A tyrosine on one of the target's helices sits at the heart of this site, with several nanobody side chains gathered around its ring. The target is a NIPSNAP domain-containing protein from Geomicrobium. All structures and binding effects described here are predicted by computation, and none is measured.

Target sequence: MQIFMEYKVHDDYVVDYERLMPHIKEAMKQFNVRNYRAYKAFDQPNLFVEMFEVTNQQEYEYVKSSRRDENEPVFGKLAPLITKPLANMNCWAFIEQMENN

Starting nanobody (VHH), numbered sequentially along the chain: QVQLVESGGGLVQAGGSLRLSCAASGFTFSRYNMHWYRQAPGKEREWVAAIEGGRGNTHYADSVKGRFTISRDNAKNTVYLQMNSLKPEDTAVYYCNVFTEDESGEYGNYWGQGTQVTVSA

In silico complex, binder last:
Amino acid sequence: MQIFMEYKVHDDYVVDYERLMPHIKEAMKQFNVRNYRAYKAFDQPNLFVEMFEVTNQQEYEYVKSSRRDENEPVFGKLAPLITKPLANMNCWAFIEQMENN
Amino acid sequence: QVQLVESGGGLVQAGGSLRLSCAASGFTFSRYNMHWYRQAPGKEREWVAAIEGGRGNTHYADSVKGRFTISRDNAKNTVYLQMNSLKPEDTAVYYCNVFTEDESGEYGNYWGQGTQVTVSA
């Protein structure tokens, strides 16, 4: 399953976010995730996305629950930096579409 | 230094129960997610269960959901795995795991030595 986690960072906190991001990347290693990448949106200021793969729904639900927890020691530090409440951070799971034949 | 020590493994007949314990030290136990993994001979290590530090939410692999219960006691710095309705396919070495900050502020992934669970038919 391909996972996207998307959020917008307040203008005043972009530097703080950039300092946090290496720690987020390291903390993602606690999950059974593959091909983790982080991106800054080209077309929207301060919009960021994290992309990675998980095996199944149970792994997705665990990652999503932990990422939205403001009490988590690393991920919770994202809460004051982003424009939405962390509990409402956009999280999507996609299944690859298959061609016929 | 971060240490995890599993105990409670053993030999049990199918349909039986075991309770695993993992004693933790060297980090702020209550703040961090705790994990159980297992590895059968010739197979890759697989995730079994997790319990979150903050809210205490629990998560299970599909193969064990409804049979296993993860819990934690923050006063004892211990995480538990109650395993009910055991099947031969649950036979594995069970590992406790945490991703946490050590005393020098460096993040790392830490594993116990494991405890053997053997379920006979």

That tyrosine, target Y62, meets binder N33, H35, W47, A50 and H59. CDR2 lies by target S65 and D69, and CDR3 by target E26, A27, Q30 and V74. Replacements are always in the binder. Each candidate is built on and compared with the reference, the best design so far.

The first candidate is E52D+R55Y+Y107K. In CDR2, E52 hydrogen-bonds to target S65 and R55 forms a salt bridge with target D69, while Y107 in CDR3 rests on target V74. Introduced into the binder, the set gives a predicted affinity that is severely compromised. No reliable pose emerges. Removing the salt bridge while keeping an acid near target D69 may contribute.

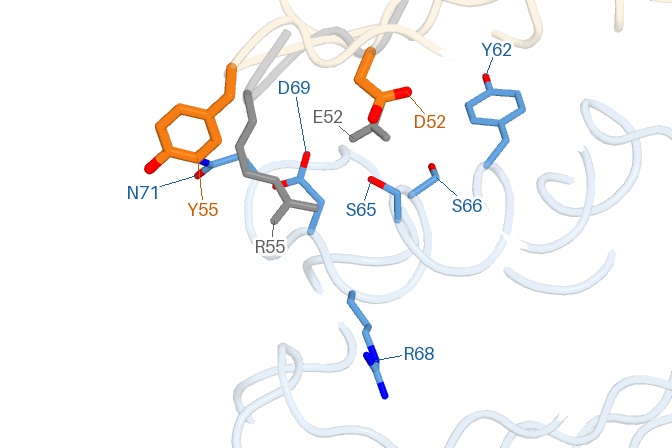
E52D and R55Y laid onto the earlier pose near target S65 and D69, with old side chains gray, new ones orange and target residues blue. The close-ups each come from a single predicted structure, whose polar contacts are dashed; the text goes by what most predictions agree on, which may be fewer bonds.

N109I replaces a CDR3 asparagine that only grazes target K29. The substitution enhances predicted affinity and becomes the reference. I109 packs against target K29 and Q30, and binder F99 gains contact with target V74. The carbon stretches of those lysine and glutamine side chains probably suit a nonpolar neighbor.

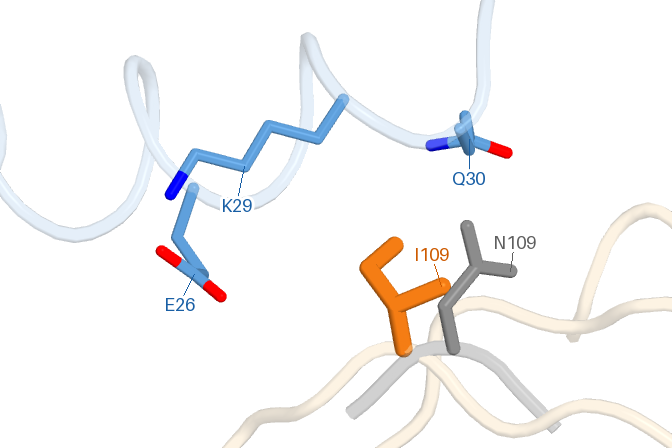
N109I beside target E26, K29 and Q30.

In Y32Q+A50V+N57D, the old Y32 of CDR1 lies on target P73, while in CDR2, A50 packs against target Y62 and N57 brushes target S65. The short version: likely much worse binding. The complex has no dependable pose, so the cause stays open.

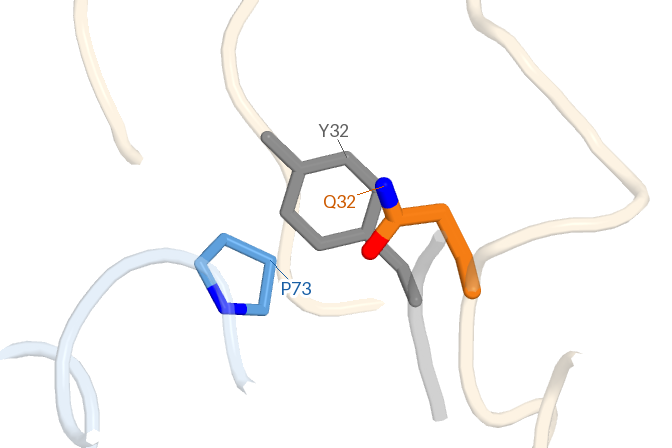
Y32Q beside target P73.

E52P replaces the glutamate that bonds to target S65 and sits near the like charge of target D69. Once it is made, the modelled interaction is undermined. P52 makes no lasting contact, and hydrogen bonds disappear from binder N33 to target Y62 and S66, and from binder R55 to the target S65 backbone. Proline removes the repulsion but may distort the loop.

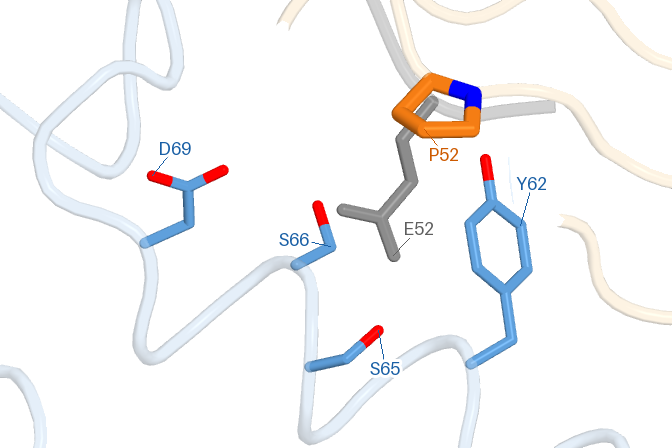
E52P near target Y62, S65, S66 and D69.

Y32M+N33S+R55W changes the ring on target P73, the CDR1 asparagine bonded to target Q30, Y62 and S66, and the arginine paired with target D69. The resulting affinity is predicted to be badly compromised. M32 still covers the proline, but S33 hardly reaches the target and W55 has no stable partner. The lost polar contacts are the likeliest cause.

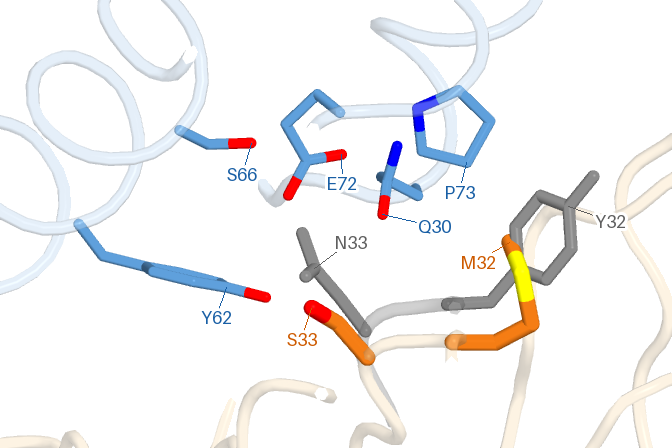
N33S and Y32M with target Q30, Y62, S66 and P73.

F99V replaces the CDR3 ring that spans target E26, A27, Q30 and V74. The substitution reduces computed affinity. V99 retains only target Q30, and binder I109 loses its own contact there. Valine appears too small to cover this patch.

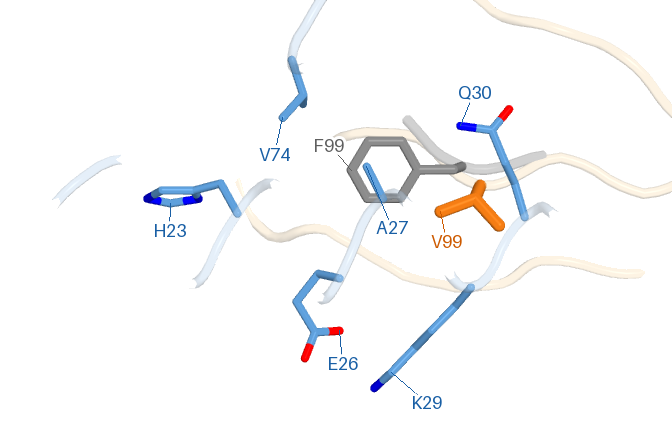
F99V among target E26, A27, Q30 and V74.

H35I alters a CDR1 histidine that packs on target Q30 and Y62 and hydrogen-bonds to the latter. In brief, binding is likely worse. I35 still touches target Y62 but cannot bond to it, and binder N33 and Y37 lose their hydrogen bonds to target Q30. The histidine seems to support a wider polar network.

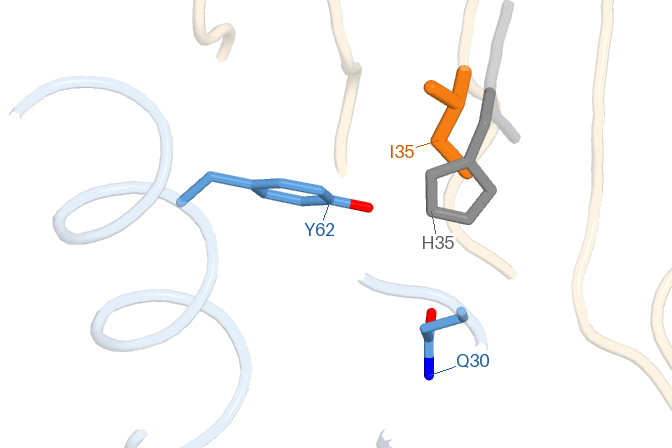
H35I beside target Q30 and Y62.

N33L+R55N+H59Y involves N33's bonds to target Q30, Y62 and S66, R55's salt bridge to target D69, and the packing of H59 in CDR2 on target Y62. With these made, the predicted interaction is greatly undermined. No convincing pose is found. Leucine cannot make asparagine's side-chain hydrogen bonds, though its share of the loss is unknown.

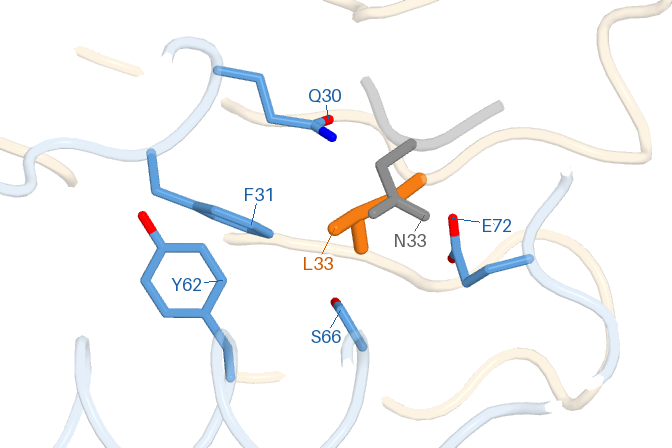
N33L near target Q30, Y62 and S66.

In R31H+F99I+Y107D, the old R31 of CDR1 touches target P73, F99 covers the patch around target A27, and Y107 contacts target H23 and V74. This combination gives an expected affinity that is heavily compromised. The pose is too uncertain to read, but losing both rings may leave target V74 uncovered.

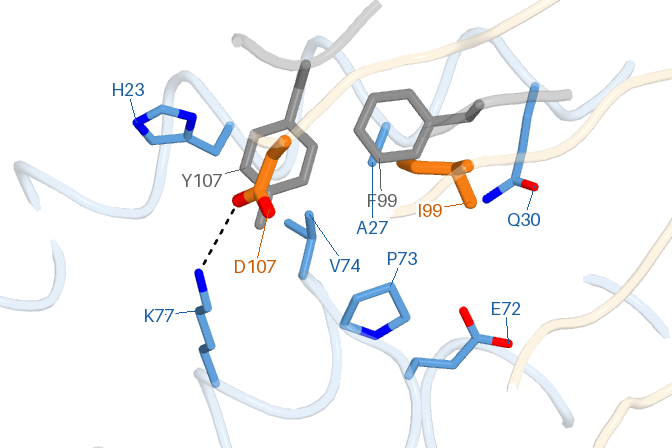
F99I and Y107D near target H23, A27, Q30 and V74.

H35Y returns to the histidine lying against target Q30 and Y62. The substitution sharply reduces predicted affinity. No trustworthy pose results, and the larger ring may not fit. Together with H35I, this suggests that both size and hydrogen bonding matter here.

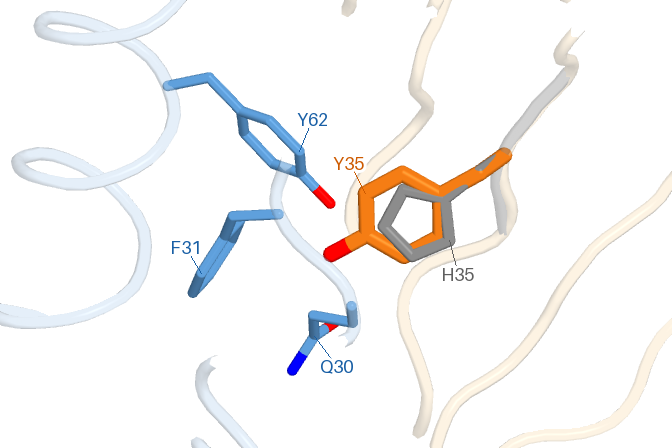
H35Y laid onto the earlier pose beside target Q30, F31 and Y62.

N33D+F99Y+Y107F makes chemically modest replacements at the asparagine bonded to target Q30, Y62 and S66 and at the CDR3 rings that share target V74. The short version: likely far worse binding. Y99 keeps the old ring's contacts and F107 stays on target V74. D33 bonds only to target Y62 and brings a negative charge close to target E72, making it the main suspect.

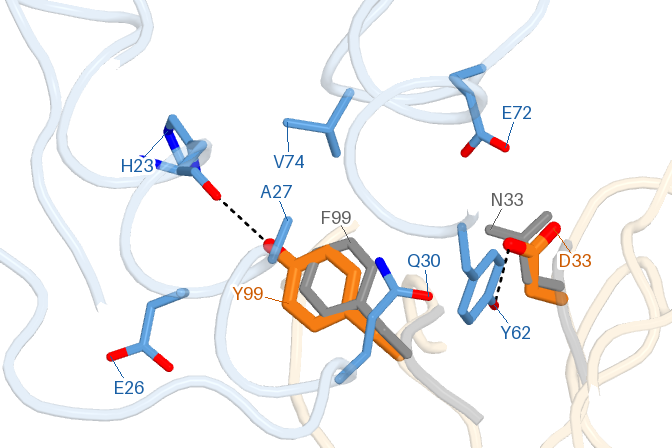
F99Y and N33D with target A27, Q30, Y62, E72 and V74.

E52K+N97V+I109V changes the glutamate near target S65 and D69, a CDR3 asparagine that skims target Q30, and the isoleucine on target K29 and Q30. Once these are made, the modelled interaction is strengthened, and this candidate becomes the reference. K52 forms salt bridges with target D69 and E72 and a hydrogen bond to target S66. V97 has no steady contact, and V109 keeps target K29. Binder Y37 engages target N32, while binder N33 now bonds to target Q30 and E72. Turning repulsion into attraction is the most plausible source of the gain, although the lysine is not tested alone.

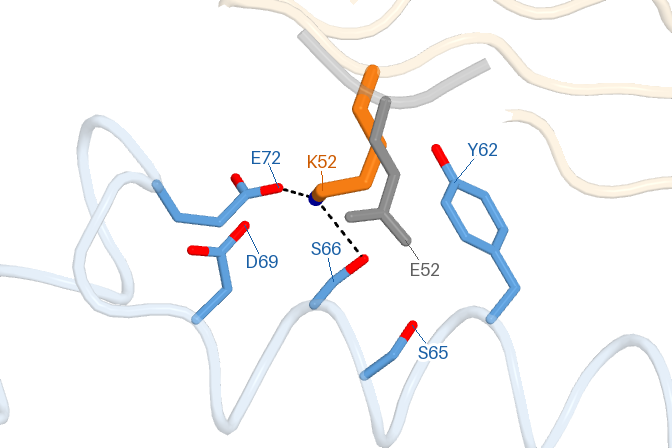
E52K near target S66, D69 and E72.

K52E+E103D+V109N alters the lysine paired with target D69 and E72, a CDR3 glutamate with no stable contact, and the valine on target K29. The predicted affinity is severely compromised. E52 again faces the like charge of target D69, D103 has no regular partner, and N109 bonds to the target K29 backbone. Restoring the starting residues at binder positions 52 and 109 probably undoes the earlier gains.

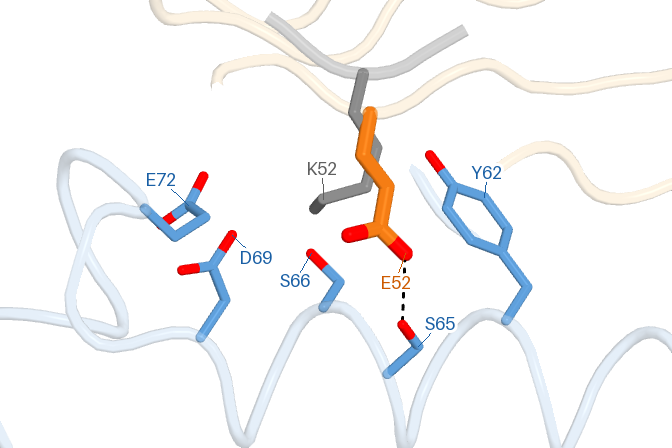
K52E near target S65, D69 and E72.

K52S+F99P+G108E replaces the same lysine, the ring over target A27 and V74, and a CDR3 glycine that grazes target E26. The substitutions greatly reduce computed affinity. S52 has no lasting contact, P99 reaches only target Q30, and E108 just skims target E26. Losing both the salt bridges and the aromatic packing could explain the drop.

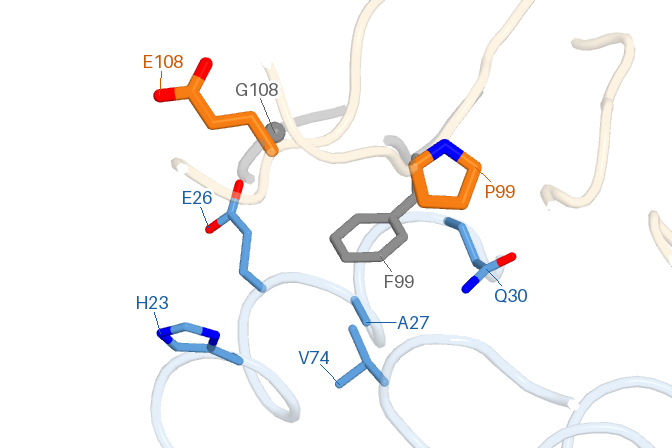
F99P and G108E near target E26, A27, Q30 and V74.

N33H replaces the asparagine that bonds to target Q30 and E72 in the reference. In short, binding is likely much worse. H33 packs against target Y62 and E72 and still bonds to the latter, but the bond to target Q30 goes, and binder K52 loses its salt bridges. The ring seems to displace the lysine, so extra packing comes at a neighbor's expense.

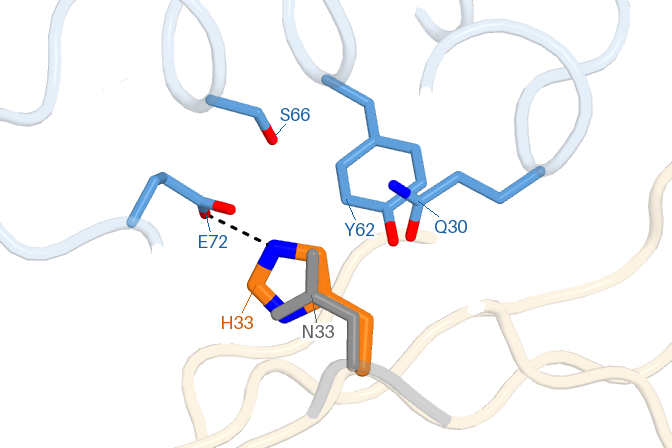
N33H among target Q30, Y62, S66 and E72.

In Y32F+F99I+G108N, the old residues lie on target P73, across target E26, A27, Q30 and V74, and lightly against target E26, respectively. After these replacements, the predicted interaction is deeply undermined. F32 and N108 contact much the same surface as before. I99 touches target A27, K29 and Q30 but misses E26 and V74. As with F99V, a branched side chain appears a poor substitute for the ring.

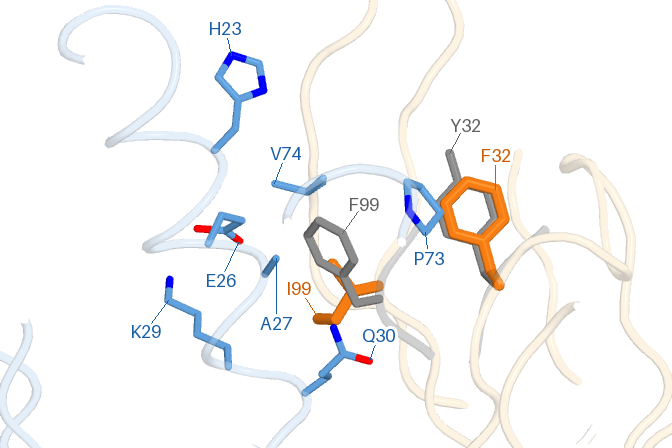
F99I and Y32F with target A27, K29, Q30, P73 and V74.

Y32R+N33D+Y107R puts charges in place of the ring on target P73, the amide bonded to target Q30 and E72, and the ring on target H23 and V74. The set gives an expected affinity that is badly compromised. R32 scarcely reaches the proline, D33 sits near target E72, R107 sits near target K77, and binder K52 loses its bridge to target D69. The like-charge pairings probably contribute.

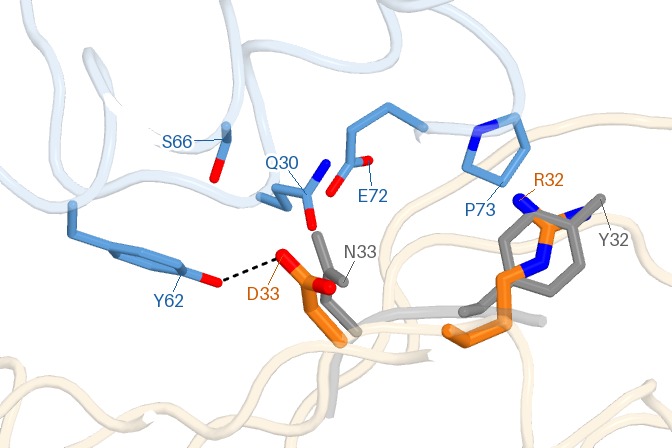
N33D and Y32R near target Y62, E72 and P73.

Y107T changes only the tyrosine on target H23 and V74. The substitution is about neutral for predicted affinity, and the reference stays. T107 gives up that packing and merely brushes target E26. The ring therefore seems dispensable, and its loss alone is unlikely to explain the earlier drops involving this position.

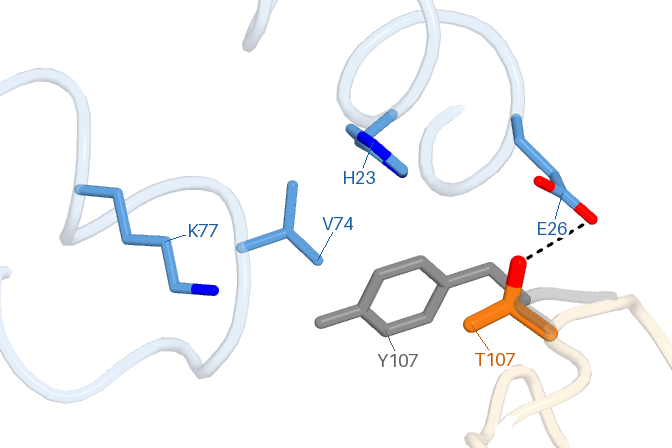
Y107T near target H23, E26, V74 and K77.

K52S+F99Y+T100V involves the lysine bridging target D69 and E72, the ring over target A27, and a CDR3 threonine without a steady partner. The short version: likely far worse binding. No credible pose is obtained. Serine cannot form the salt bridges, but the replacements cannot be judged separately.

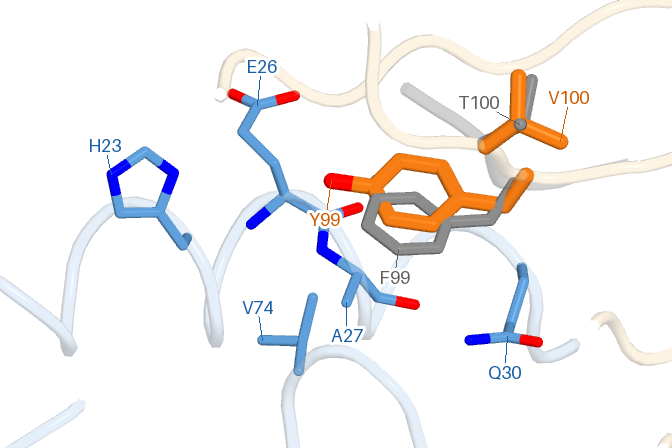
F99Y and T100V near target E26, A27, Q30 and V74.

The best design overall is the reference produced by N109I and then E52K+N97V+I109V. It differs from the start by E52K+N97V+N109V, has a confidently modelled interface, and is predicted to bind far better.

Final sequence: QVQLVESGGGLVQAGGSLRLSCAASGFTFSRYNMHWYRQAPGKEREWVAAIKGGRGNTHYADSVKGRFTISRDNAKNTVYLQMNSLKPEDTAVYYCVVFTEDESGEYGVYWGQGTQVTVSA

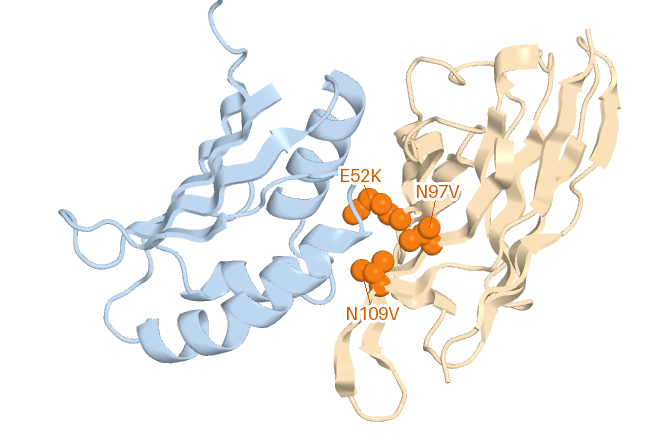
The final complex, with the target pale blue, the binder pale orange and side chains that differ from the start as orange spheres.

For this target, the predictions favor a positive side chain at binder position 52, facing target D69 and E72, with a compact, neutral asparagine at 33 bonding to target Q30 and E72. Around target Y62, they favor histidine at binder 35, alongside the retained W47, A50 and H59. They favor phenylalanine at binder 99 to span target E26, A27, Q30 and V74, and a branched nonpolar residue at 109 against target K29. Binder Y32 covers target P73 and Y37 engages the target Q30 and N32 backbone, though neither is tested alone, while position 107 tolerates threonine. The predictions argue against acids at binder 33 or 52, proline at 52, bulky side chains at 33, larger or nonpolar ones at 35, and smaller ones at 99.